# A minibinder at the strand edge of a PqqD family protein

The target was a bacterial PqqD family protein: MEVNLNPTEARVNIPGDVLFHELDGEAVLLNLQTGKYFGLDPMGTRIWQYLVEYGSPGTVYNKLLEEYDVDAERLRADLLALVDQLEAHGLIRLDPSLDNHESKA

The starting design was a 76-residue minibinder: QDYEELLEFAEEFIKEFLRKLRKNFGEALMIEFEFDEDKGSFKPLDVVFFSDGEDKKISREEIEEIVEEVLKALKQ

The predicted pose of the binder on its target:
């Protein structure tokens, strides 16, 4: 319950039971386990696509700053809010970023 | 059973819902929908807007109005 992870440092994984369909820059997500549908406006759709591609909210944040002329603090807040919503609805899973260890052997 | 047809309808419904919401209230961050078997359509369960600092909220009455407009637009 008390998880104080920094979401920008978390690793994003997409469950296999999540379907994604993009149409004209907007998206529909379907969680096959719950039967719930989700609609994303263009910015949310881009965020989801980047989360899938890069697996790191921090990387996604930087990519969006380069791509859009938006307020950085507002973008960060909206990104983290969407990540929280996606996790709450079982559309992504967040893991701590603990993979740094393997490169030291 | 026939989720392929339901998915096509869901996409049409959701796309039109997003369009009307955006026109009158602003961009949604994410909207949750559930298929309503009794009405044969989709029911918005939660609408989350981008945080532009206004804490914009949409009433259930306003949501129902948009749903009615979407259904009207999708009928032939």
């Amino acid at each position: 319950m008390e998880v104080n992870l920094n979401p920008t440092e978390a690793r994003v994984n997409i469950p296999g039971d999540v379907l994604f369909h993009e149409l004209d820059g907007e998206a529909v997500l379907l969680n096959l386990q719950t039967g719930k549908y989700f609609g994303l406006d263009p910015m949310g759709t881009r965020i989801w696509q980047y989360l899938v591609e890069y697996g790191s909210p921090g990387t996604v944040y930087n990519k969006l700053l380069e791509e859009y002329d938006v307020d950085a603090e507002r973008l960060r807040a909206d990104l983290l809010a969407l990540v929280d919503q996606l996790e709450a609805h079982g559309l992504i899973r967040l893991d701590p970023s603990l993979d740094n260890h393997e490169s030291k052997a | 059973q026939d989720y392929e047809e339901l998915l096509e309808f869901a996409e049409e419904f959701i796309k039109e819902f997003l369009r009307k919401l955006r026109k009158n209230f602003g961009e949604a961050l994410m909207i949750e929908f559930e298929f309503d078997e009794d009405k044969g359509s989709f029911k918005p369960l939660d609408v989350v807007f981008f945080s532009d600092g206004e804490d914009k909220k949409i009433s259930r009455e306003e949501i129902e109005e948009i749903v009615e407009e979407v259904l009207k637009a999708l009928k032939q």

The site centered on the target strand running from K36 to L40. The binder's first strand paired with it, I31 and F33 forming backbone hydrogen bonds to target G39 and Y37. On one side, the binder's first helix lay across the target sheet bearing H21 and V28. On the other, binder L29, M30 and F50 met a helical face that included target M43, D78 and L82.

All structures and binding outcomes described here were computed predictions, not measurements. Each new design was made from, and compared with, the best one so far, called the working design.

## The paired strands and their borders

F33M/F50K was predicted to bind better than the start and became the working design. Binder M33 kept the backbone pairing and side-chain contact with target Y37. At position 50, phenylalanine had rested against target M43 and D78, whereas lysine stayed against M43 and formed a salt bridge with target D41, which lost its bridge to binder R22. A positive charge plausibly suited this acidic border, although neither mutation was tested alone.

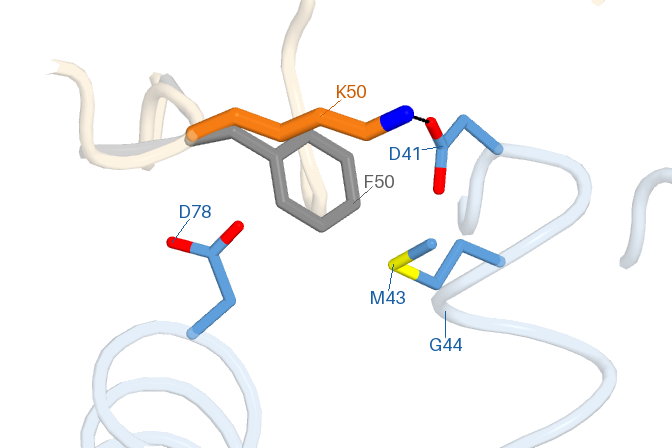
F50K beside target D41, M43, G44 and D78, with the old side chain gray, the new one orange and target residues blue. Only one of the repeated predictions is pictured each time, with dashes for its possible hydrogen bonds; the discussion ignores those that don't recur across predictions.

A10D/E32A/E34M was predicted to weaken binding greatly and was discarded. No reliable placement of the binder emerged, leaving only the old contacts as evidence. Binder E32 had formed a salt bridge with target K36 while lying against target F38 and H89, which alanine could hardly reproduce. Aspartate at position 10 also put a charge where alanine had met the nonpolar target V28.

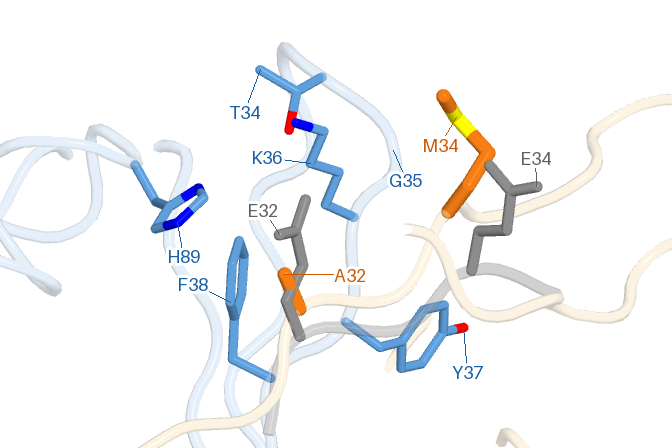
E32A and E34M near target K36, Y37, F38 and H89.

With E11K/L29I, predicted binding was about the same, and the working design stood. Binder K11 kept the hydrogen bond to target H21 despite the reversed charge. Binder I29 preserved the backbone bond to target D41, while its side chain traded target M43 and D78 for G44 and L82, suggesting room for either hydrophobic shape.

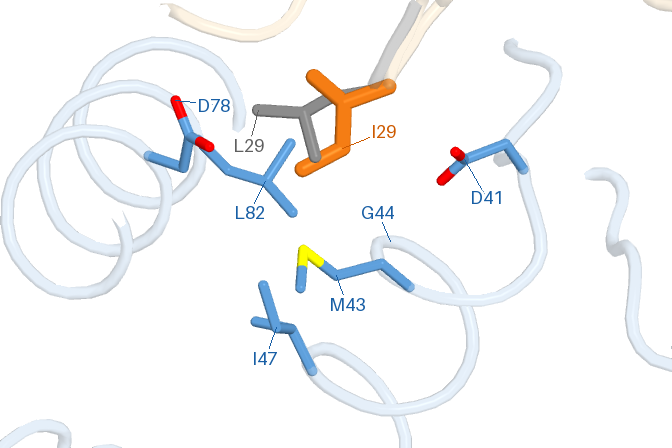
L29I among target D41, M43, G44, D78 and L82.

I14A/L29I/E32Y was computed to be strongly unfavorable. Binder I29 sat much as it had in the previous design, which cast suspicion on the other mutations. Alanine at position 14 only grazed target V28 and G39, which isoleucine had covered, and tyrosine at position 32 retained the neighbors of the glutamate but not its salt bridge.

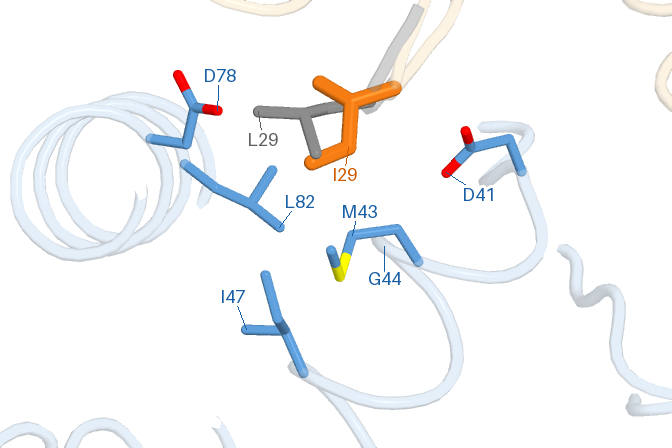
L29I with target D41, M43, G44, I47, D78 and L82.

L29A/E32S was predicted to destabilize the complex. Binder A29 held its backbone bond but no longer reached target M43 or D78, and binder S32 kept only the contact with target F38. Backbone pairing apparently needed support from side chains long enough to cover the adjoining surface.

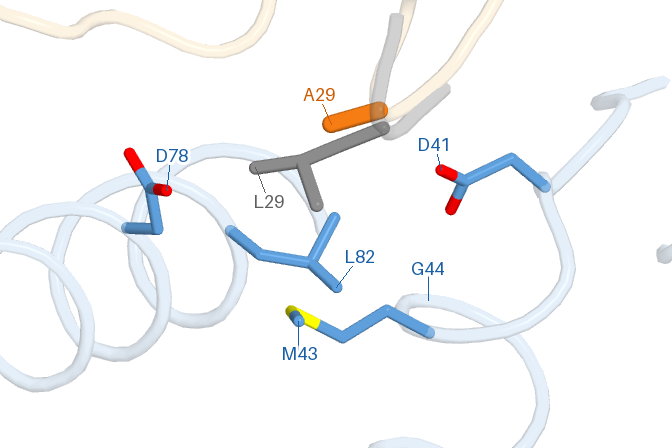
L29A facing target D41, M43, G44, D78 and L82.

The design carrying E11H/E32D/F35L was predicted to bind worse. Binder H11 spread over more of the sheet and added a hydrogen bond to the backbone of target H21. However, the shorter D32 lost target H89 while still bridging to target K36, and binder L35 gave up a marginal contact with target Y37. Any gain from histidine seemed to be outweighed along the strand.

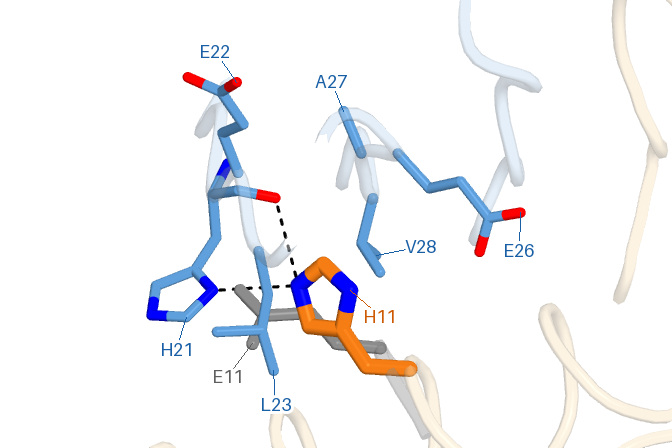
E11H against target H21, E22, L23, A27 and V28.

For L6A/E32K, binding was predicted to be far worse, and the complex could not be modelled with confidence. Binder L6 had only brushed target Y37. The likelier cause was the charge reversal at position 32, which would have set a lysine beside target K36.

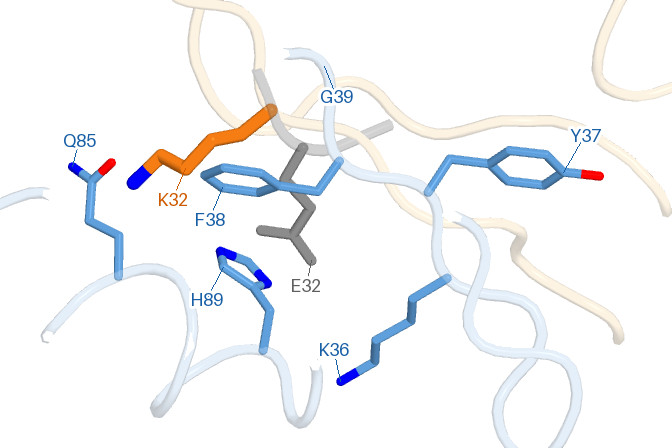
E32K near target K36, F38 and H89.

E11Q/A28Q was predicted to weaken binding sharply. Binder Q11 exchanged the hydrogen bond to target H21 for one to the backbone of target E26, and binder Q28, like the alanine before it, hardly met target D41. The salt bridge from binder E32 also disappeared. These modest shifts did not explain so large a loss.

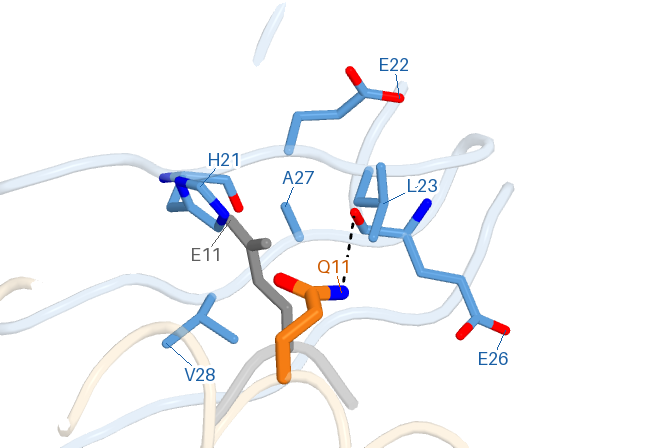
E11Q beside target H21, L23, E26 and V28.

E32D/F35D was computed to be highly unfavorable, with no dependable binding geometry. Aspartate at position 32 had already fallen short of target H89 in an earlier design. Position 35 had made little contact with the target, so replacing its aromatic ring with a charge may instead have disturbed the binder's own fold.

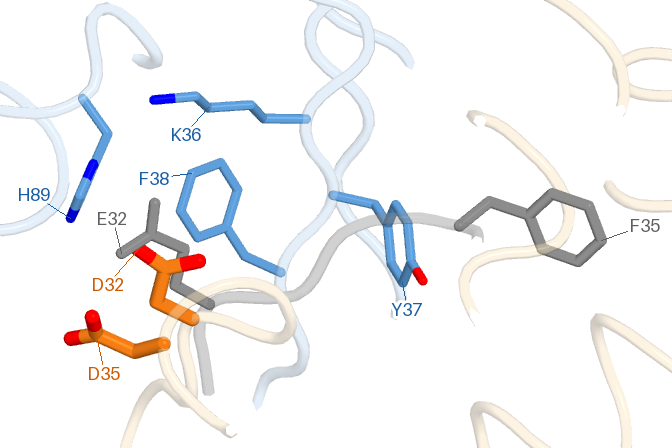
E32D and F35D alongside target K36, Y37, F38 and H89.

Y3I/E32L/V48H was predicted to destabilize the complex severely, so the working design still carried only F33M/F50K. Each position gave something up. Binder I3 kept target L30 but lost target L32, leucine at position 32 touched target K36 without pairing with its charge, and binder H48 lost the contact that valine had made with target Q85.

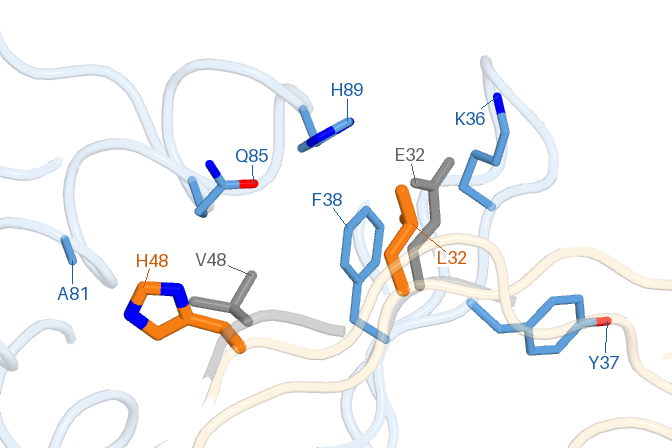
E32L and V48H near target K36, F38, A81, Q85 and H89.

## The sheet and the helical face

L7M/E11L/V48L was predicted to strengthen binding and was adopted as the working design. Leucine at position 7 had touched target H21, V28 and Y37, and the longer, flexible methionine added target L19, F20 and L30. Binder L11 gave up a hydrogen bond and lay against target H21, A27 and V28. On the opposite flank, binder L48 reached target A81 and L82 as well as Q85. Fuller nonpolar coverage probably accounted for the gain, though the credit could not be divided.

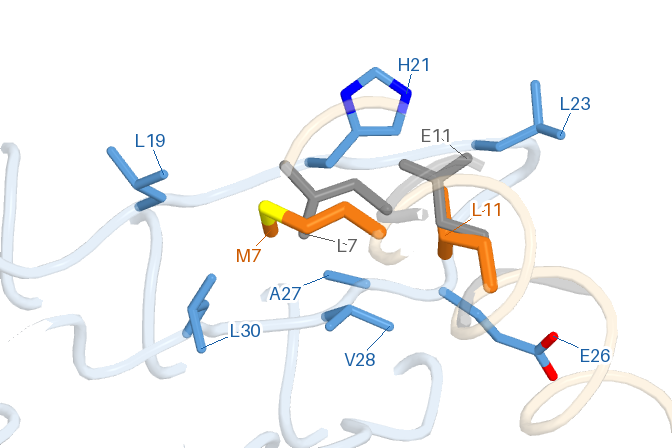
L7M and E11L over target L19, H21, A27, V28 and L30.

M7L/M33F/K50V was computed to be unfavorable and was not kept. Restoring leucine at position 7 lost target F20 and Y37, while binder V50 had neither the salt bridge to target D41 nor the contact with target M43. Binder F33 added a contact with target F38, apparently too little to compensate.

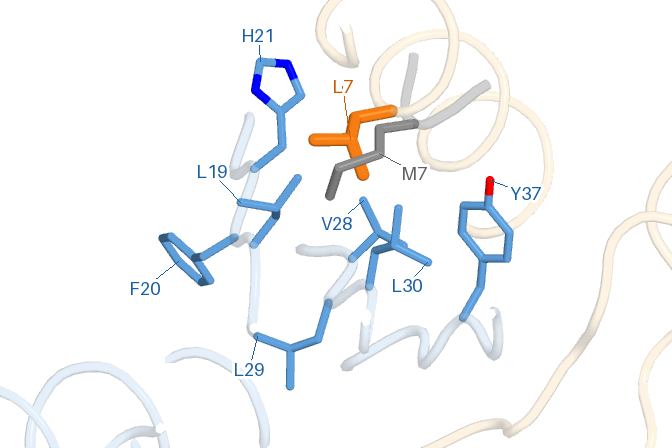
M7L among target L19, F20, H21, V28, L30 and Y37.

## Around target G39 and D41

I14Y/L18K left predicted binding essentially unchanged and was not carried forward. Where isoleucine had met only target G39, binder Y14 also reached target E26 and L40 and hydrogen-bonded to the backbone of L40 and D41. Binder K18 left target D41 for a salt bridge with E26. Losses elsewhere, including the salt bridge from binder E32, may have cancelled these gains.

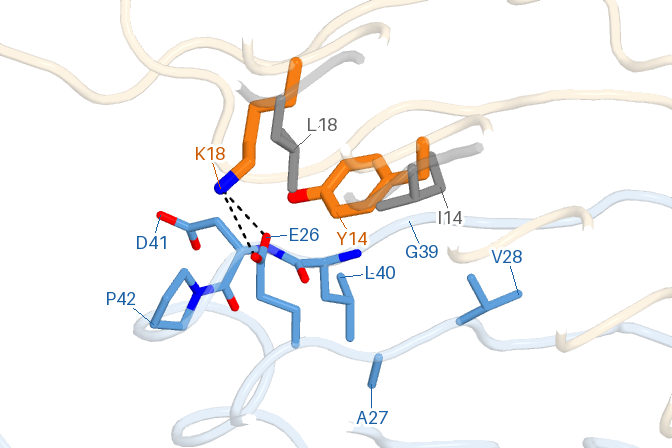
I14Y and L18K near target E26, G39, L40 and D41.

The I14Y/S51E design was predicted to bind worse. The tyrosine made the same hydrogen bonds as before, and binder E51 kept the backbone bond to target D78 while adding contact with target A77. A new carboxylate near D78 may have been repelled, although the absence of L18K also distinguished this design from the preceding one.

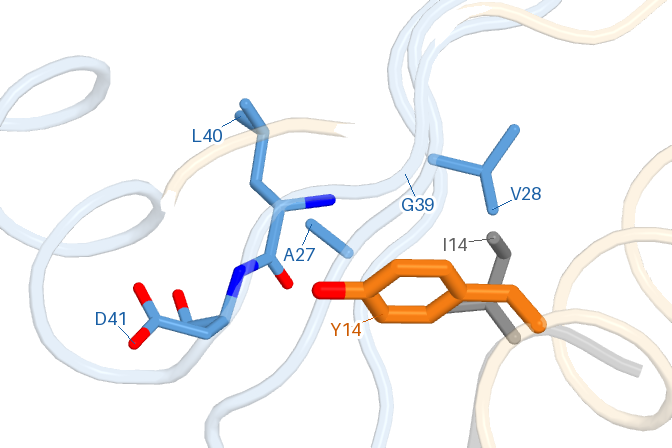
I14Y beside target V28, G39, L40 and D41.

L18M/L29K/F35Q was predicted to weaken binding drastically, and the binder's position became uncertain. Position 29 had accepted leucine or isoleucine in the largely nonpolar recess near target M43 and L82. Burying a lysine there would probably have been costly, though the other mutations could have contributed.

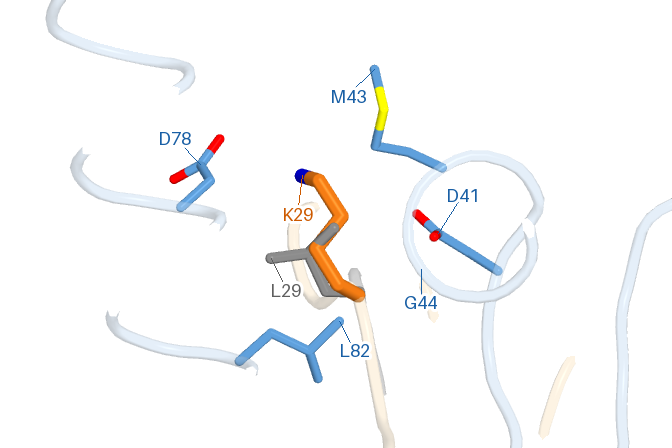
L29K facing target D41, M43, G44, D78 and L82.

I14L/K50Q was computed to be roughly neutral, and the working design was retained. Binder L14 touched target V28 as well as G39. Binder Q50 lost target M43 and replaced the salt bridge to target D41 with a hydrogen bond, suggesting that an uncharged polar partner could serve there, at least alongside I14L.

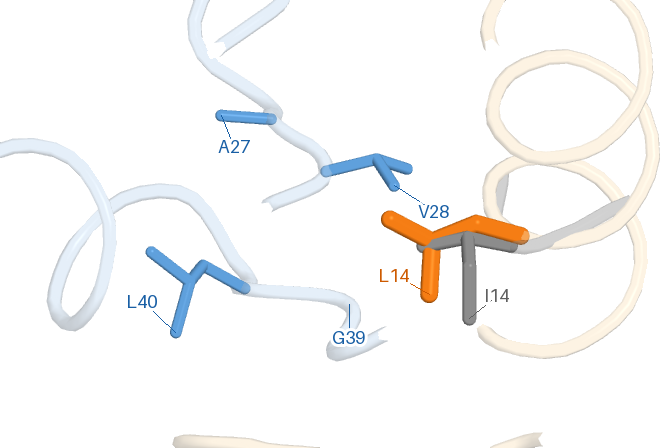
I14L with target A27, V28, G39 and L40.

Y3F/R22K/I31K was predicted to destabilize the complex greatly and yielded no trustworthy arrangement. The first two mutations were conservative, and binder R22 had lacked a steady target contact. Binder I31, however, had paired with target G39 in the middle of the interface. Lysine could in principle make the same backbone bond, so its charged side chain was the likelier problem.

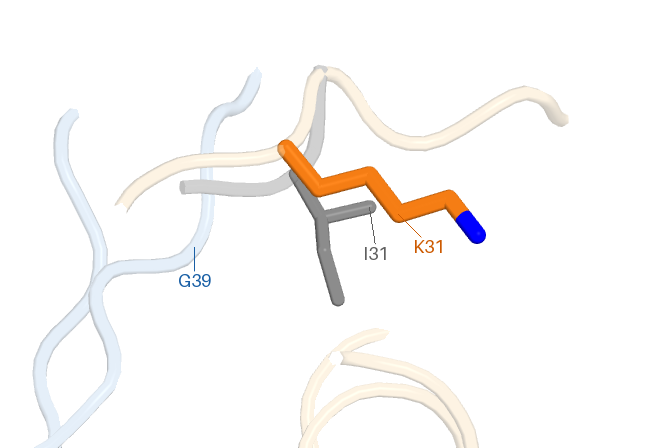
I31K opposite target G39.

## The interface as a whole

The best design combined F33M/F50K with L7M/E11L/V48L. It was predicted to bind far better than the start, with a confidently modelled interface.

Its sequence was: QDYEELMEFALEFIKEFLRKLRKNFGEALMIEMEFDEDKGSFKPLDVLFKSDGEDKKISREEIEEIVEEVLKALKQ

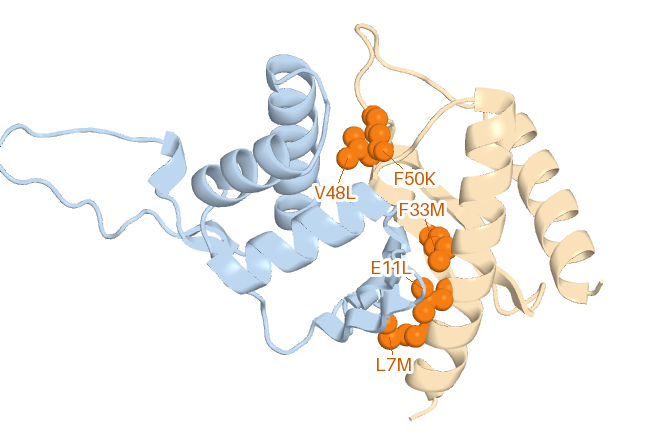
The final complex, with the target pale blue, the binder pale orange and the side chains that differ from the start as orange spheres.

The predictions favored a binder strand whose positions 29, 31 and 33 paired with the backbone of target D41, G39 and Y37, with substantial hydrophobic side chains on both flanks. Binder M7 and L11 covered the sheet around target V28, beside isoleucine or leucine at position 14, while binder L29, M30 and L48 covered the helical face. At the borders, the favored designs had lysine or glutamine at position 50 for target D41, and glutamate at position 32, which reached target K36, F38 and H89 together. Every design that replaced this glutamate fared worse, although none changed it alone and its salt bridge was not always essential.

The predictions argued against trimming binder positions 14 or 29 to alanine, placing charges at 10, 29, 31 or 35, and adding an acid beside target D78, all inferences from combined mutations. Extra hydrogen bonds did not reliably help, and the favored pattern was nonpolar coverage on either side of the paired strands, with complementary polar groups at the rim.